The starting design is a 124-residue nanobody set against a largely helical surface of a BadM/Rrf2 family transcriptional regulator from Halanaerobium.

Target sequence: MEISSQARYGLRALMYIAASEGSQAIPLREIAEKQNISERYLEQLFAKLKKADLVKGIRGAHGGYLLNQSPEEITAADILKVLEGPVISEQGPEKISSEAEIYKKAAYELWNGLENLIFKHLAAITLADLSKRAAEIKANNSDGYIYHI

Starting nanobody: EVQVVESGGGLVQPGGSLRLSCAASGFTFDFSLAQVAWYRQAPGNQHERVAIITINGIAYYRDSVKGRFTISRDNAKNTGYLQMNSLKSEDTAVYYCATLLIGVGPGEPNERYWGQGTQVTVSS

All structures and outcomes here are computed, not measured. Residues are numbered sequentially along each chain, not by an antibody scheme.

The nanobody's framework R49 and CDR3 R112 form salt bridges with an acidic patch at target E72 and E73. CDR2 lies across target A123, A124 and A128 and reaches D129, while CDR3 hydrogen-bonds to target D78 and K81 and rests against F119 and K120. Each mutant is built on, and compared with, the best design so far, called the reference.

## Mutant 1: G105Q

Judged against the starting design, G105Q confers greatly diminished predicted binding. In CDR3, G105 only grazes target K81 and N116. The glutamine variant cannot be placed reliably, so its contacts offer no explanation.

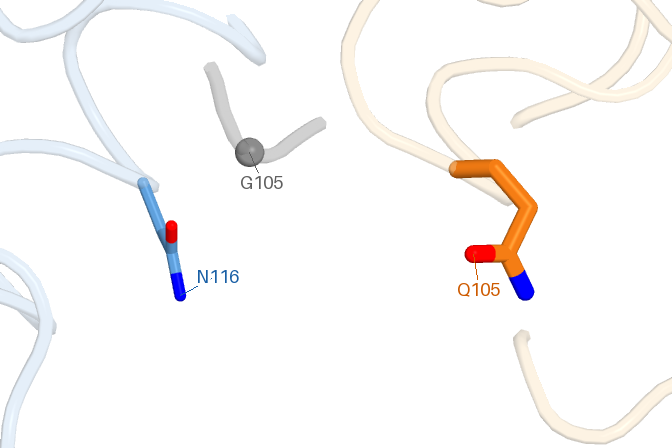
G105Q is overlaid on the earlier pose near target N116, with the old side chain gray, the new one orange and target residues blue. These views use one predicted model apiece and draw its polar contacts as dashes; the discussion ignores those that don't recur across predictions.

## Mutant 2: I58R/V104W

With I58R/V104W in place, the binder is predicted to underperform the reference. CDR2's I58 brushes target D129, and CDR3's V104 rests on target K120. The mutant's pose is uncertain. Tryptophan may be too bulky here, but neither substitution is tested alone.

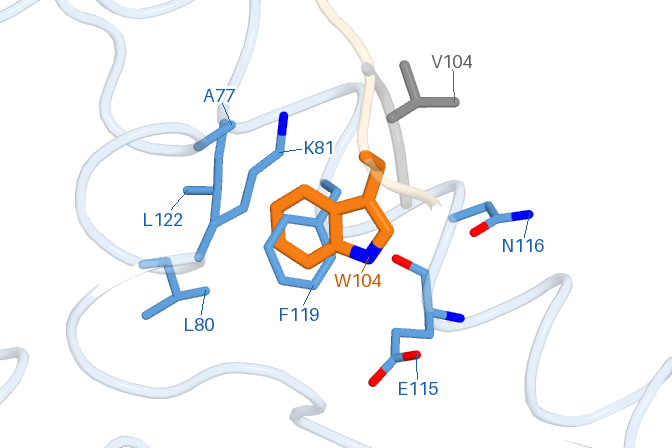
V104W is overlaid on the earlier pose among target residues including K81, N116 and F119.

## Mutant 3: Q35I/I58S

The Q35I/I58S variant's computed affinity increases. S58 hydrogen-bonds to target D129, whose carboxylate plausibly suits a hydroxyl better than a hydrocarbon. In CDR1, I35 only skims target E72, E73, T75 and T126, as glutamine did.

Binder I52 and T54 gain packing against target E73 and T126, respectively, and binder N56 bonds to the target's A124 backbone, although binder R49 loses its salt bridge to E73. The substitutions cannot be credited separately, and both enter the reference.

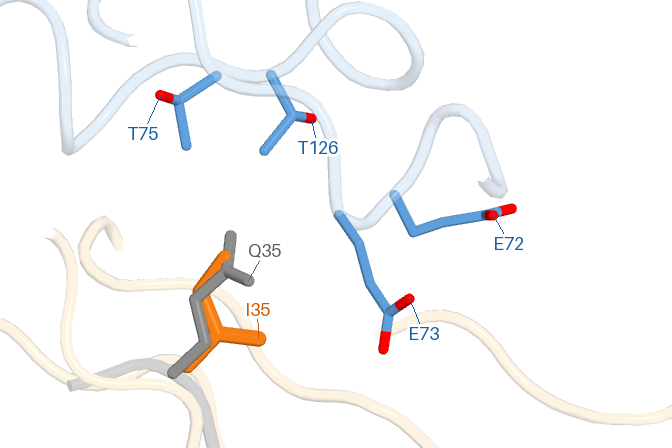
Q35I is shown beside target E72, E73, T75 and T126.

## Mutant 4: V104I/P109K

For V104I/P109K, predicted affinity rises relative to the reference. Like valine, I104 lies against target F119 and K120, and its extra carbon may fit the ring and lysine stem more snugly. CDR3 position 109 has no lasting target contact either way, while binder P106 loses its packing on target P86, E115 and F119. The contacts do not clearly explain the gain. Both substitutions are carried forward.

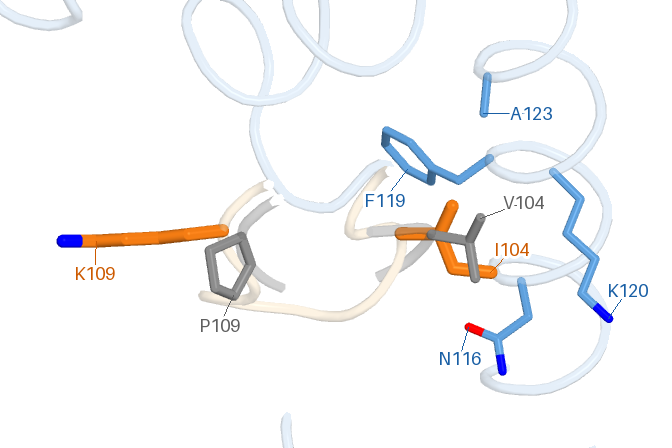
V104I/P109K is shown with target N116, F119, K120 and A123.

## Mutant 5: I55V/R112K

I55V/R112K yields a binder expected to grip the target less firmly. In CDR2, I55 covers target A123 and A124, whereas the shorter valine reaches only A124. Binder K112 preserves the salt bridge to target E73. Lost packing is a plausible cause, though lysine may also contribute.

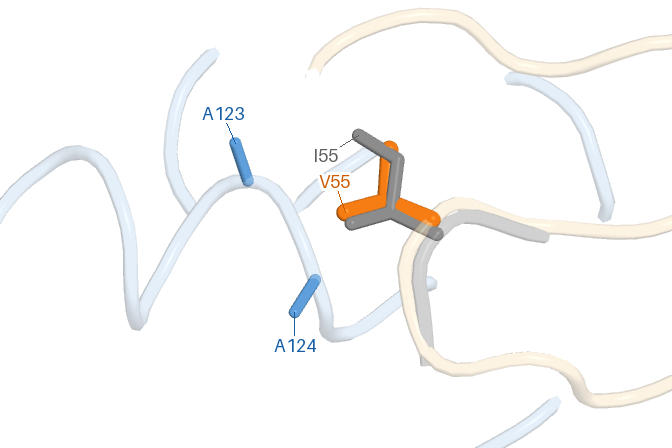
I55V is shown against target A123 and A124.

## Mutant 6: N56V/L100H

Against the reference, N56V/L100H confers much weaker modelled binding. Binder N56 hydrogen-bonds to target D129 and the A124 backbone, which valine's side chain cannot do. CDR3's L100 rests against target E73. No dependable pose emerges for the mutant, leaving each substitution's role unresolved.

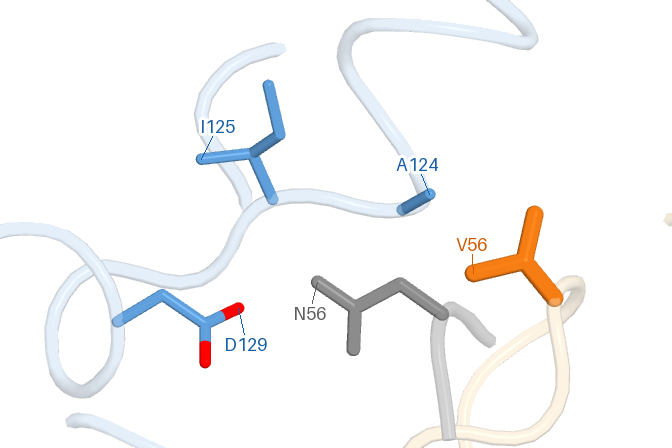
N56V is shown near target A124, I125 and D129.

## Mutant 7: G105R

With G105R, the binder is predicted to outbind the reference. Where glycine merely brushes target K81, arginine hydrogen-bonds to target N116. Glutamine can also donate hydrogen bonds, yet fared badly in the starting design, so arginine's reach or charge may matter, as may the intervening substitutions. R105 joins the reference.

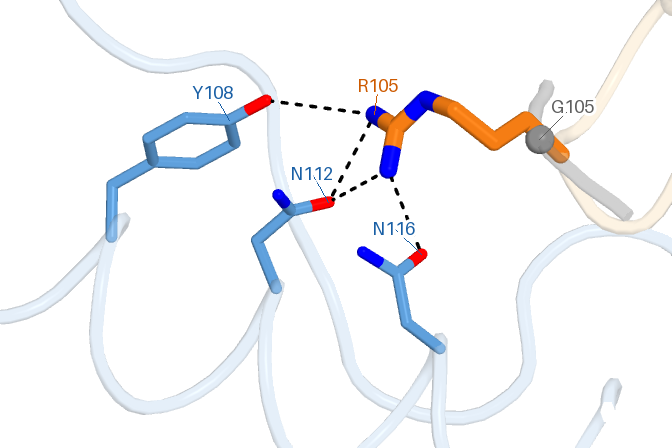
G105R is shown with target Y108, N112 and N116.

## Mutant 8: I104V/R105G

The I104V/R105G variant's computed affinity decreases. Both positions return to their starting residues. Valine still contacts target F119 and K120, but glycine gives up the bond to target N116. This agrees with mutant 7, while leaving the separate value of I104 unknown.

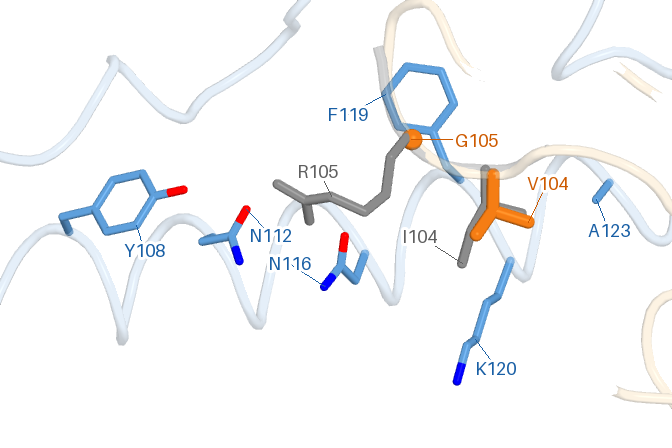
I104V/R105G is shown with target residues including N116, F119 and K120.

## Mutant 9: T54P/L100Y

For T54P/L100Y, predicted affinity falls sharply. Binder P54 still meets target T126, and Y100 keeps the contact with target E73 while adding a hydrogen bond to target Q69. Binder R49 regains its salt bridge to E73, but S58 loses its bond to target D129.

Proline may distort CDR2 by restricting its backbone, though tyrosine could also be responsible. Added contacts need not add up to a better design.

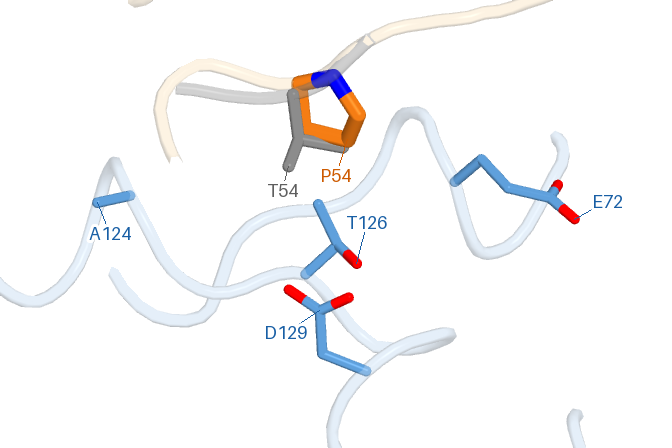
T54P is shown among target E72, A124, T126 and D129.

## Mutant 10: S58K/R105N

S58K/R105N yields a binder expected to hold the target less firmly. Despite its complementary charge, K58 only grazes target D129, and the hydrogen bonds to that aspartate from binder positions 56 and 58 disappear. N105, shorter than arginine, makes only glancing contact with target K81 and N116. Losses at either site could explain the result.

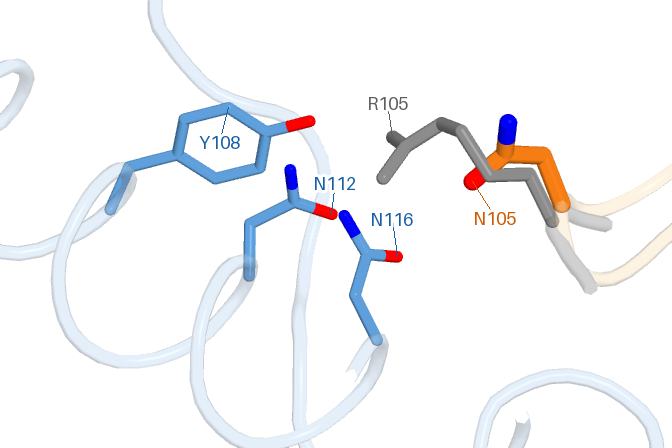
R105N is shown near target Y108, N112 and N116.

## Mutant 11: N56I

Judged against the reference, N56I confers diminished predicted binding. Isoleucine still sits against target A124 but cannot hydrogen-bond to its backbone or to target D129. Because this substitution stands alone, it suggests that asparagine's amide supplies something that packing does not replace.

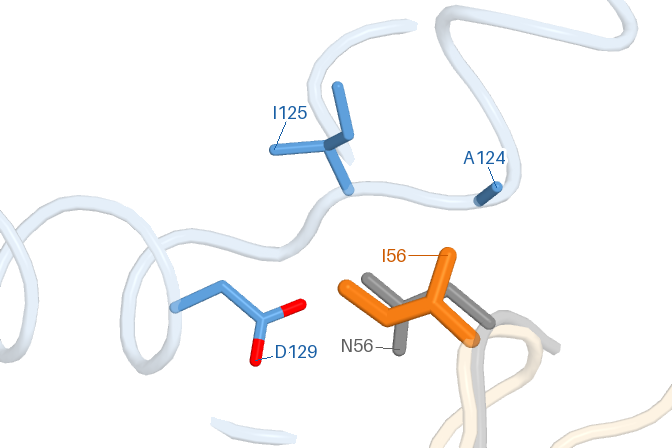
N56I is shown beside target A124, I125 and D129.

## Mutant 12: Y60V/L100M

With Y60V/L100M, the binder is predicted to fall far short of the reference. CDR2's Y60 spans target E72 and A128 and hydrogen-bonds to the backbone and side chain of D129. Valine retains only the E72 contact, and binder S58 also loses its bond to D129. Binder M100 still lies against target E73, making tyrosine's removal the likelier cause.

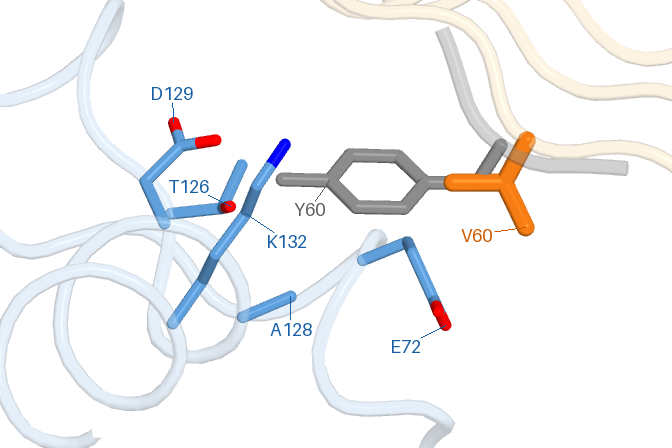
Y60V is shown with target E72, T126, A128, D129 and K132.

## Mutant 13: G103S/R105E

The G103S/R105E variant's computed affinity decreases greatly. In the reference, binder G103 bonds through its backbone to target K81, and R105 bonds to target N116. Serine may disfavor a loop shape that glycine permits, and glutamate reverses arginine's charge. Both ideas remain tentative because the mutant has no reliable placement.

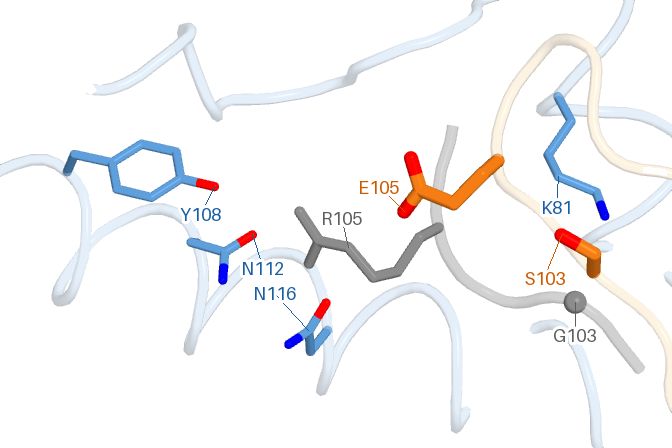
G103S/R105E is overlaid on the earlier pose near target K81, Y108, N112 and N116.

## Mutant 14: N56W/R112N

For N56W/R112N, predicted affinity falls far below the reference. Tryptophan spreads over target H121, A124 and I125 but forfeits asparagine's hydrogen bonds. Binder position 112 loses its salt bridge to target E73, although binder R49 picks one up. The broader packing apparently does not make up for the lost polar contacts.

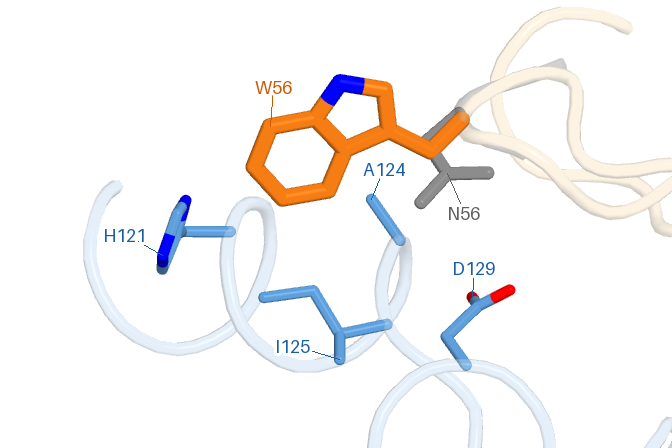
N56W is shown among target H121, A124, I125 and D129.

## Mutant 15: Y60N

Y60N yields a binder expected to grip less firmly than the reference. Asparagine keeps contact with target E72 but loses A128 and the bonds to D129. Together with the valine variant, this suggests that position 60 benefits from tyrosine's combination of reach, ring and hydroxyl.

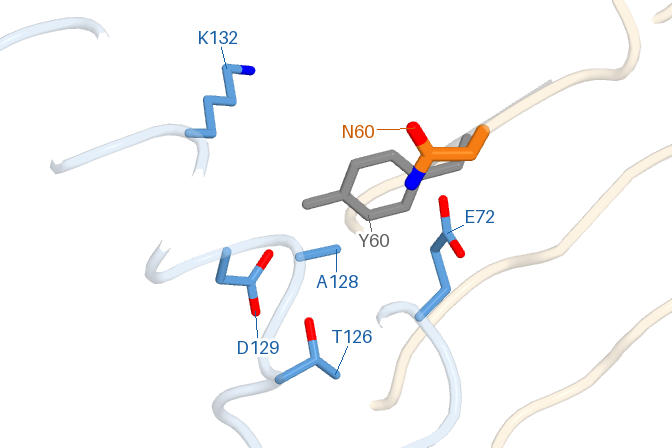
Y60N is shown with target E72, T126, A128, D129 and K132.

## The resulting design

The best design is mutant 7, carrying Q35I/I58S/V104I/G105R/P109K. Its predicted binding is far better than that of the start, with moderate confidence in the modelled interface.

Final nanobody: EVQVVESGGGLVQPGGSLRLSCAASGFTFDFSLAIVAWYRQAPGNQHERVAIITINGSAYYRDSVKGRFTISRDNAKNTGYLQMNSLKSEDTAVYYCATLLIGIRPGEKNERYWGQGTQVTVSS

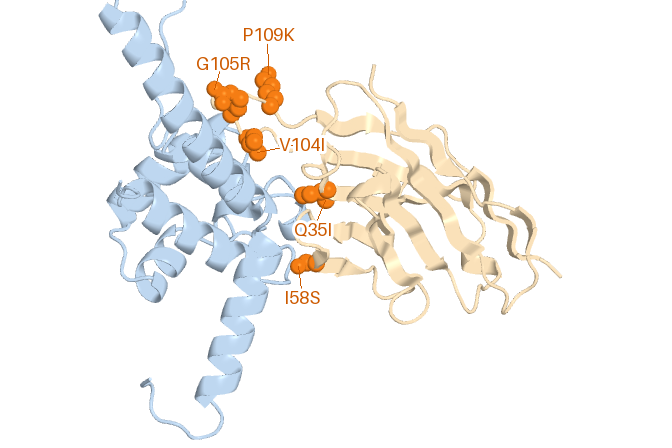
The final complex shows the target in pale blue and the binder in pale orange, with side chains that differ from the start as orange spheres.

## What this target wants

The predictions favor a CDR2 that surrounds target D129 with neutral hydrogen-bond donors: an amide at binder position 56, a small hydroxyl at 58 and tyrosine at 60. Beside them, hydrophobic I55 covers target A123 and A124, while binder R49 and R112 supply positive charge to target E72 and E73.

In CDR3, they favor glycine at 103 beside target K81, a medium aliphatic residue at 104 against target F119 and K120, and arginine at 105 reaching target N116.

Single substitutions argue against isoleucine at binder position 56, asparagine at 60 and glutamine at 105. Paired ones suggest, less certainly, avoiding proline at 54, great bulk at 104, negative charge at 105, loss of charge at 112, and changes that cost CDR2 its hydrogen bonds to target D129.